# Designing a minibinder against a NifU N-terminal domain protein

The target was a NIF system FeS cluster assembly NifU N-terminal domain-containing protein from Salinisphaera sp. Q1T1-3, and the sequence used may be just one domain of it.

Target sequence: MTGRSPVMAHFLAPAHARCDVDSDQWHADAVIETPGADARGRLFLRVDDQGRLTAAFAAYGPPVVIAVLDGLCARVSGQTVASAQSLMPNDIEQAFCLSATQRYAAVMAIDVLAKALSNLGR

The binder began as this 70-residue design: MKEFEIKDFKIEIDEDENFIIVRIFYKGNESRMKVDKNDKSKLRFLYELLSGYFKLPKEIQEFLEKALKQ

Structure prediction before any mutation:
């Protein structure tokens, strides 16, 4: 277990993956696609009475896309909307030790988060 | 095409002249890798992803090891 990359760790144990999109508990969701990578991610958000988020995802794409979306969900869950809005692509890039060819996954994750956050309360 | 299931993952491995194509399914999510047989760093990543966490069928293990050594 020691020395396993963050990408491998999240890909092999994606705690926030969902296969059921008809859940009655989500307050917002959004979809993002990255044409050049054949990748699509959907992020689901719910907000509790204390203003804290819970997040989950469903996705198709290279392993890094699955891993980053799972890591994003882990990082956002338990956070306020304001705290989640402060996440930047570089935060994801550094947390997952992404290469230049993988950076698109960090951008994709932050973009889908921004879209999903904008949909809260609708 | 080679395929197997382990720990709720379904894994499909296919190849053509130049590429190894891997599709990994988990809880409705699909991940796809298209690995150039000459890209040894990506082949190493594929090997570590599959063999470092799963107990692979022997045929699959040997296939991946052979690809890395070429």
């Amino acid at each position: 277990m020691t020395g396993r990359s963050p990408v491998m760790a999240h890909f092999l144990a994606p705690a926030h993956a969902r296969c059921d999109v008809d859940s009655d508990q989500w307050h917002a969701d959004a979809v993002i696609e990255t044409p050049g990578a054949d990748a699509r991610g959907r992020l689901f958000l719910r907000v509790d009475d204390q203003g804290r988020l819970t997040a989950a995802f469903a996705a198709y794409g290279p392993p890094v896309v699955i891993a980053v979306l799972d890591g994003l969900c882990a990082r956002v869950s338990g956070q306020t909307v304001a705290s989640a809005q402060s996440l930047m692509p570089n935060d994801i890039e550094q947390a997952f030790c992404l290469s230049a060819t993988q950076r698109y996954a960090a951008v994709m994750a932050i973009d889908v988060l921004a879209k999903a956050l904008s949909n809260l309360g609708r | 095409m080679k395929e197997f299931e382990i720990k709720d993952f379904k894994i499909e491995i296919d190849e053509d002249e130049n590429f190894i194509i891997v599709r990994i399914f988990y809880k409705g999510n699909e991940s796809r890798m298209k690995v150039d047989k000459n890209d040894k760093s990506k082949l190493r990543f594929l090997y570590e992803l599959l063999s470092g966490y799963f107990k692979l069928p022997k045929e699959i293990q040997e296939f991946l090891e052979k690809a890395l050594k070429q």

The site on the target combined a strand running from F57 to G61, nearby D38, helical residues including M8, F11, P63 and I66, and a loop including L12, A13, P14, A17 and R18.

Nothing here was measured: the structures were predicted, and each effect came from comparing the modelled interfaces. A script chose the swaps, applying each set to the running best. At first that was the starting design, which the model could not place on the target with confidence.

## Step 1: N29A + L49R

Predicted affinity rose with N29A + L49R, and the pair became the running best. The binder now had a credible pose, with A29, on its fourth strand, resting against the target's F57 and I66. R49, in the binder's helix, found no consistent partner.

A small nonpolar side chain plausibly suits those greasy neighbours better than asparagine, whose amide needs hydrogen bonds. Because the swaps came together, though, the gain could not be assigned to either.

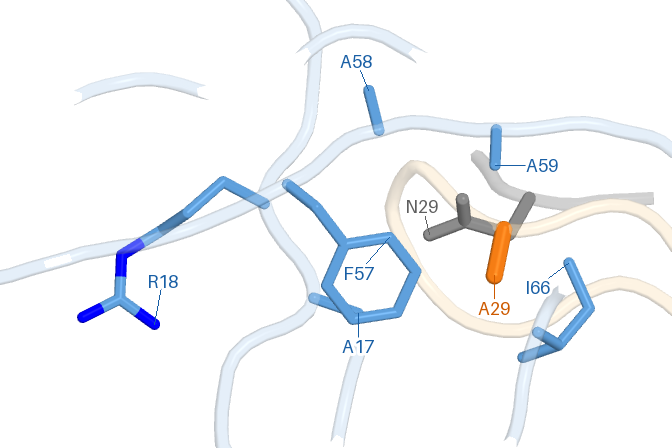
N29A beside the target's F57, A59 and I66, with the old side chain in gray, the new one in orange and target residues in blue. The close-ups each come from a single predicted structure, whose polar contacts are dashed; a bond that most other predictions lack is treated as absent in the text.

## Step 2: F45K + Y53N

F45K + Y53N improved predicted binding, and both swaps were carried forward. Both lay in the binder's helix, where position 45 had no lasting contact before or after. Y53 had leaned on the target's M8, F11 and L12, whereas the smaller N53 reached only L12.

Elsewhere, the binder's F9 and Y26 picked up the target's A13, and its R32 hydrogen-bonded to the backbone of A37. Binder residues I24, G28 and S31 lost their links to F11, R18 and G61, respectively. Removing bulk may have let the binder settle differently, but neither swap was tested alone.

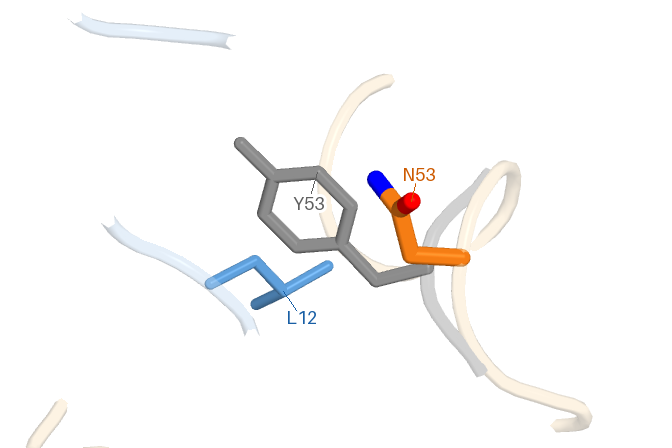
Y53N next to the target's L12, with the old binder laid onto the new pose.

## Step 3: R32Y

With R32Y, predicted affinity fell, so arginine stayed. On the binder's fourth strand, R32 had formed a salt bridge with the target's D38, hydrogen bonds to the backbone of A37 and D38, and a backbone-to-backbone bond with G61.

Tyrosine still bonded to the D38 backbone and lay against the target's Y60, G61 and P62, but the salt bridge and the other hydrogen bonds were gone. Aromatic packing apparently could not replace arginine's charge and polar reach.

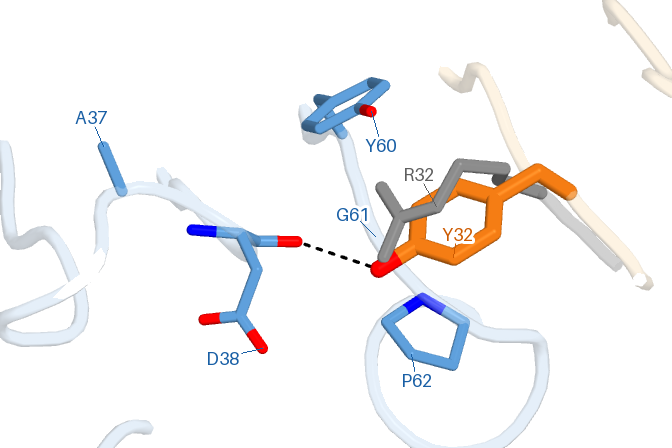
R32Y among the target's A37, D38, Y60, G61 and P62.

## Step 4: Y26T + R32E + R49P

Predicted affinity was far lower after Y26T + R32E + R49P, and the set was discarded. No reliable pose remained. In the running best, the binder's Y26 covered the target's A13 and P14, R32 paired with D38, and R49 touched M8.

Each swap carried a risk: threonine offers less surface than tyrosine, glutamate would repel an aspartate, and proline disrupts helices. Their individual costs could not be separated.

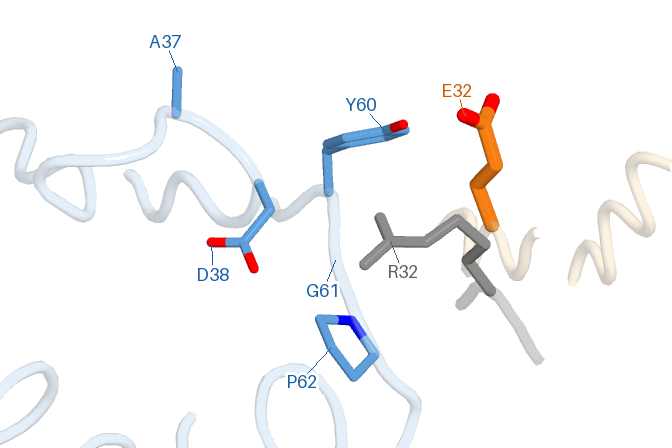
R32E with the target's D38 and neighbouring A37, Y60, G61 and P62.

## Step 5: E30V

E30V raised predicted affinity and joined the running best. Like the glutamate before it, valine on the binder's fourth strand made backbone hydrogen bonds with the target's A59 and G61 and sat against Y60. Nearby, the binder's G28 regained its backbone bond to R18, and R32 added contact with Y60.

Valine favors strand geometry and presents an uncharged surface to an aromatic ring. It may therefore have steadied the pairing between binder and target strands without needing new partners.

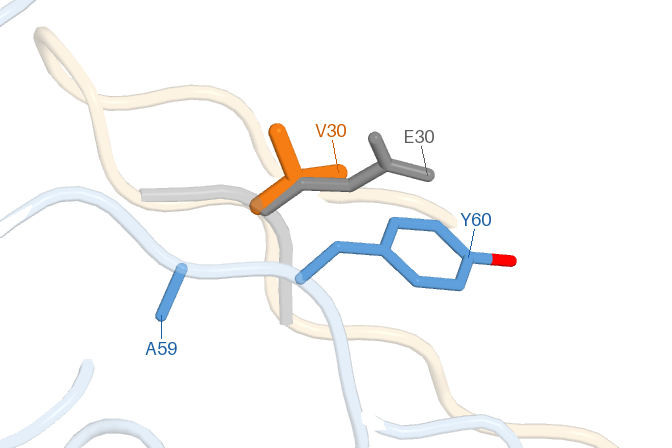
E30V alongside the target's A59 and Y60.

## Step 6: F9R + S51T

F9R + S51T reduced predicted binding, and neither was kept. F9, on the binder's second strand, had nestled against the target's L12 and A13. Arginine traded that packing for a hydrogen bond to the L12 backbone, and the binder's I24 also lost touch with L12.

Position 51, in the binder's helix, had no persistent contact as either serine or threonine. That made lost nonpolar packing the likelier cause, although this step alone could not establish it.

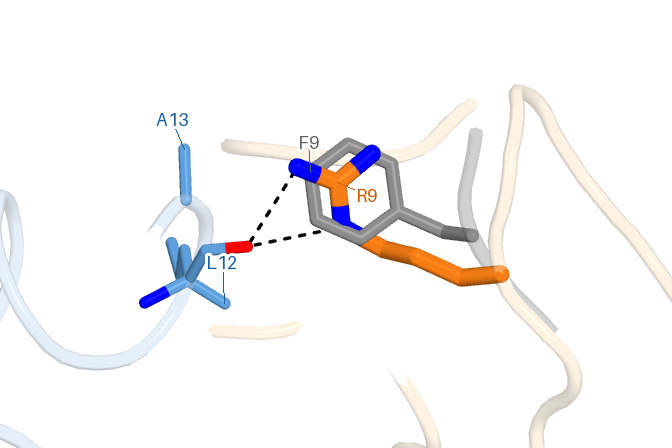
F9R at the target's L12 and A13.

## Step 7: K27F + R32Q

Predicted affinity dropped steeply with K27F + R32Q, leaving the running best as it was. The model could no longer dock the binder with confidence. K27, in a binder loop, had lain against the target's A17 and C19, while R32 held D38.

Glutamine can donate hydrogen bonds but cannot form a salt bridge, and a rigid phenyl ring may fit poorly where flexible lysine had been. Either could have contributed.

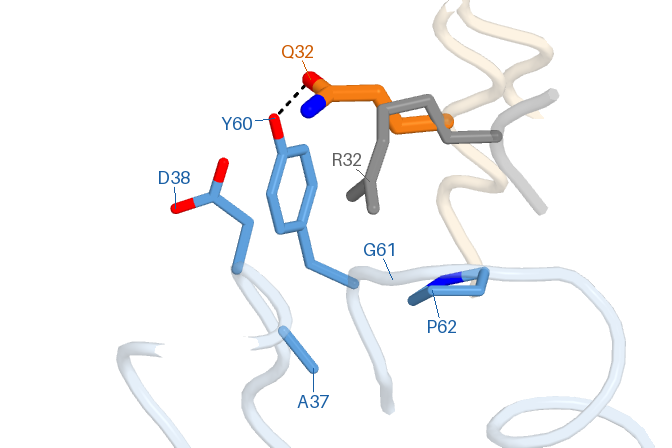
R32Q near the target's A37, D38, Y60 and G61.

## Step 8: Y26R + R32L

For Y26R + R32L, predicted affinity was much lower, and the variant was dropped. It had no dependable pose. The swaps removed the binder ring that had covered the target's A13 and P14, along with the charge that had met D38.

Both looked like chemical mismatches, putting a charge by a nonpolar patch and a hydrocarbon by an acid, but their shares of the loss were unknown.

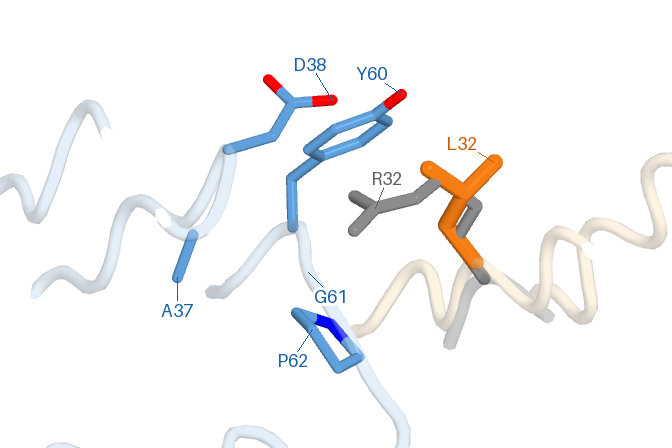
R32L with the target's A37, D38, Y60 and G61.

## Step 9: K27Q + A29R

K27Q + A29R greatly reduced predicted binding and was set aside. Again there was no trustworthy placement. Previously, the binder's K27 had touched the target's A17 and C19, and its A29 had fitted against F57 and I66.

A long, charged arginine would be hard to accommodate where a methyl group had met hydrophobic residues. That was a reasonable suspicion, though the loop swap could also have mattered.

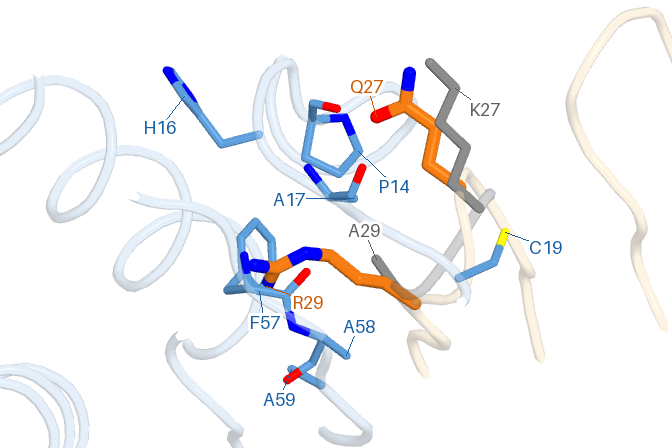
A29R and K27Q near the target's A17, C19, F57 and A59, with the variant laid onto the earlier design's pose.

## Step 10: G28N + R32K

Predicted affinity fell sharply on making G28N + R32K, so both original residues stayed. The pose became uncertain. G28, in the loop leading into the binder's fourth strand, had made backbone hydrogen bonds with the target's R18 and A59, and any side chain there might crowd that close approach.

Lysine preserved the positive charge that had faced the target's D38, but it is shorter than arginine and has fewer hydrogen-bond donors. Whether it would have sufficed alone remained open.

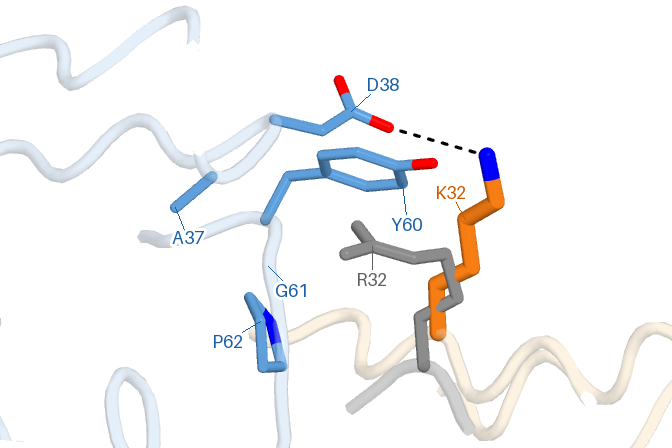
R32K by the target's A37, D38, Y60 and G61.

## Step 11: F9D + R23M + Y26E

F9D + R23M + Y26E left predicted affinity far lower, and none of them went forward. The model found no convincing pose. The binder's F9 and Y26 had together covered the target's L12, A13 and P14, while its R23 only grazed Y60.

Acidic side chains are costly to bury against nonpolar residues, so replacing both rings this way probably hurt. An effect from R23M could not be excluded.

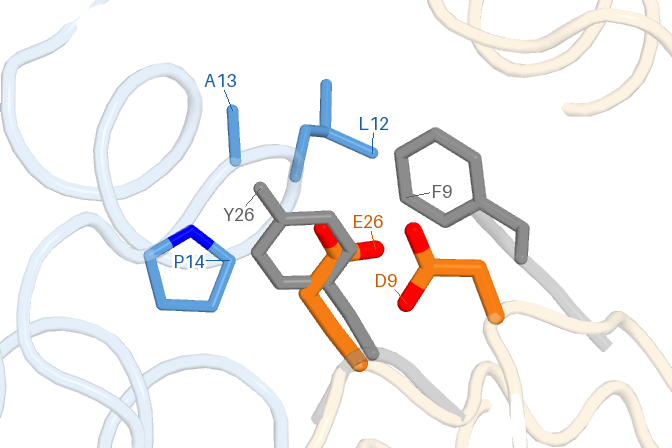
Y26E and F9D facing the target's L12, A13 and P14.

## Step 12: F9R

F9R on its own lowered predicted affinity, and phenylalanine was retained. Where the binder's ring had packed against the target's L12 and A13, arginine merely brushed them. The binder's I24 again lost L12.

This showed that the loss in step 6 did not require S51T. The target's loop seemed to prefer a broad hydrophobic face here over a flexible, charged chain.

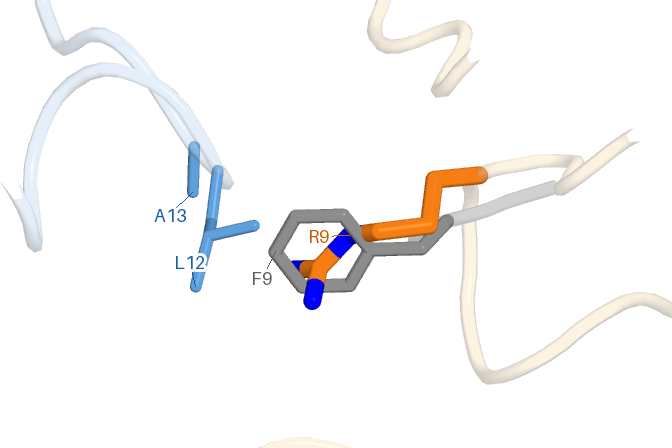
F9R beside the target's L12 and A13.

## Step 13: F9L + A29I + F54M

Predicted binding was much reduced by F9L + A29I + F54M, and the running best stood. Although every replacement was hydrophobic, the binder lost its well-defined pose. Its F9 had contacted the target's L12 and A13, its A29 had met F57 and I66, and its loop residue F54 had rested on L12.

Shape probably mattered as well as greasiness. Isoleucine may have overfilled alanine's space, or leucine and methionine may have been poor substitutes for flat rings.

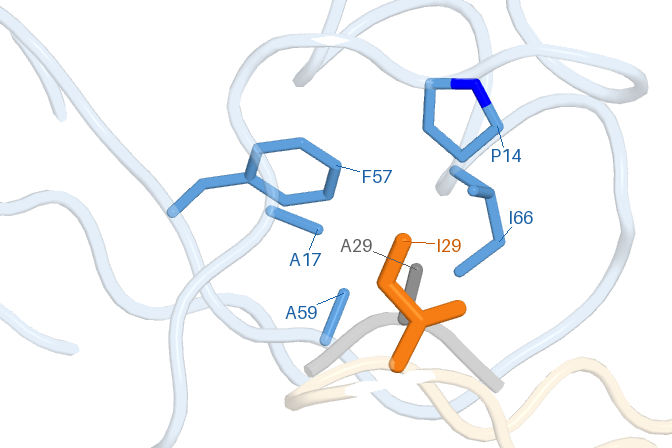
A29I surrounded by the target's P14, A17, F57, A59 and I66.

## Step 14: K7G + E12Q + R49M

Predicted affinity was higher with K7G + E12Q + R49M, which became the running best. Binder positions 7, in a loop, and 12, on the second strand, made no regular contact with the target in either form. In the binder's helix, R49 had touched the target's M8, and M49 instead lay against F11.

Methionine's flexible, sulfur-containing chain often packs well on aromatic rings. It offered the most direct explanation, although the other swaps might have helped indirectly.

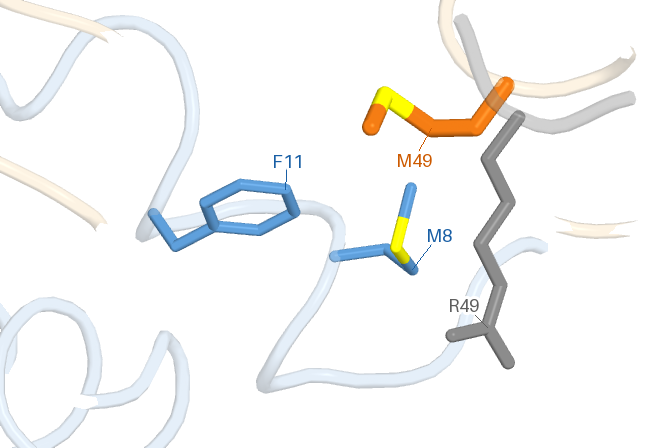
R49M near the target's M8 and F11.

## Step 15: K27L + S31I + M49Q

K27L + S31I + M49Q sent predicted affinity down sharply, and the set was not adopted. The binder's L27 touched the target's C19 as well as A17, which K27 already reached. On the fourth strand, S31 had met only the target's F11, while I31 also reached L12, P63 and I66. Binder position 49 shifted from F11 to M8.

The extra contacts did not explain the decline. Isoleucine may have crowded the interface, or losing methionine's packing may have outweighed any benefit.

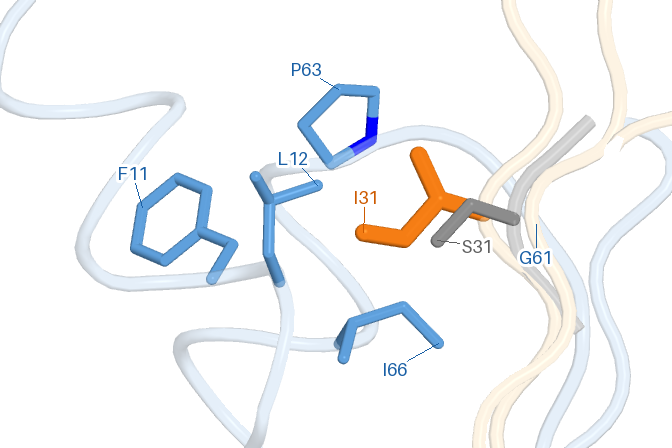
S31I among the target's F11, L12, G61, P63 and I66.

## Step 16: V30I + N53G

With V30I + N53G, predicted affinity was far lower, and both swaps were rejected. The binder's I30 kept valine's backbone bonds to the target's A59 and G61 and its contact with Y60. N53 had packed against the target's L12, but glycine only skimmed L12 and R4.

The binder's I24 moved from L12 to F11, and its Y26 from A13 to A17. Its S31 gained a hydrogen bond to G61, while R32 stopped packing against D38. Glycine may have loosened the helix, or the larger isoleucine may have nudged the pose.

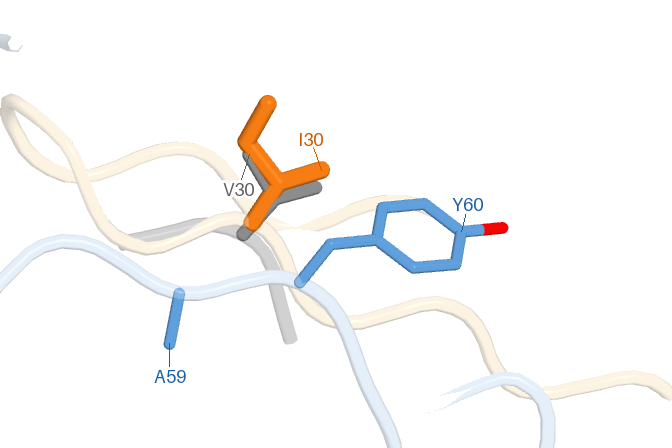
V30I against the target's A59 and Y60.

## What this target wants from a binder

The best design overall came from step 14 and carried K7G + E12Q + N29A + E30V + F45K + L49M + Y53N relative to the start. Its predicted affinity was far higher than the starting design's, and its interface was modelled with confidence.

Final sequence: MKEFEIGDFKIQIDEDENFIIVRIFYKGAVSRMKVDKNDKSKLRKLYEMLSGNFKLPKEIQEFLEKALKQ

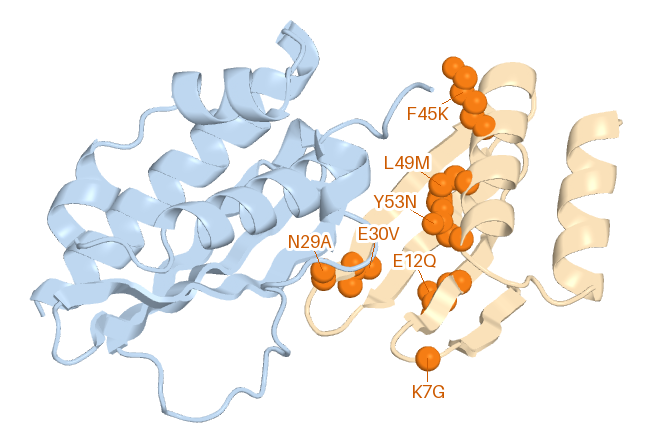
The whole final complex, with the target in pale blue, the binder in pale orange and side chains that differ from the start as orange spheres.

The predictions favored a binder that paired its backbone with the target's, using G28, V30 and R32 to hydrogen-bond with target residues R18, A59 and G61. Along that stretch, they favored a small alanine at binder position 29 against F57 and I66, valine at 30 against Y60, and arginine at 32 for the salt bridge to D38. Single swaps supported valine over glutamate and arginine over tyrosine.

Around the strand, the models favored mostly nonpolar cover. The binder's F9 and Y26 covered the target's L12, A13 and P14, with I24, N53 and F54 also meeting L12, and K27 meeting A17. The binder's S31, M33 and M49 gathered around F11, and M33 reached P63.

The predictions argued most clearly against arginine in place of the binder's F9 and against giving up R32. Charges at binder position 26, larger residues at 28, 29 or 31, and proline or glycine at helix positions 49 and 53, respectively, also accompanied large predicted losses, though always alongside other swaps.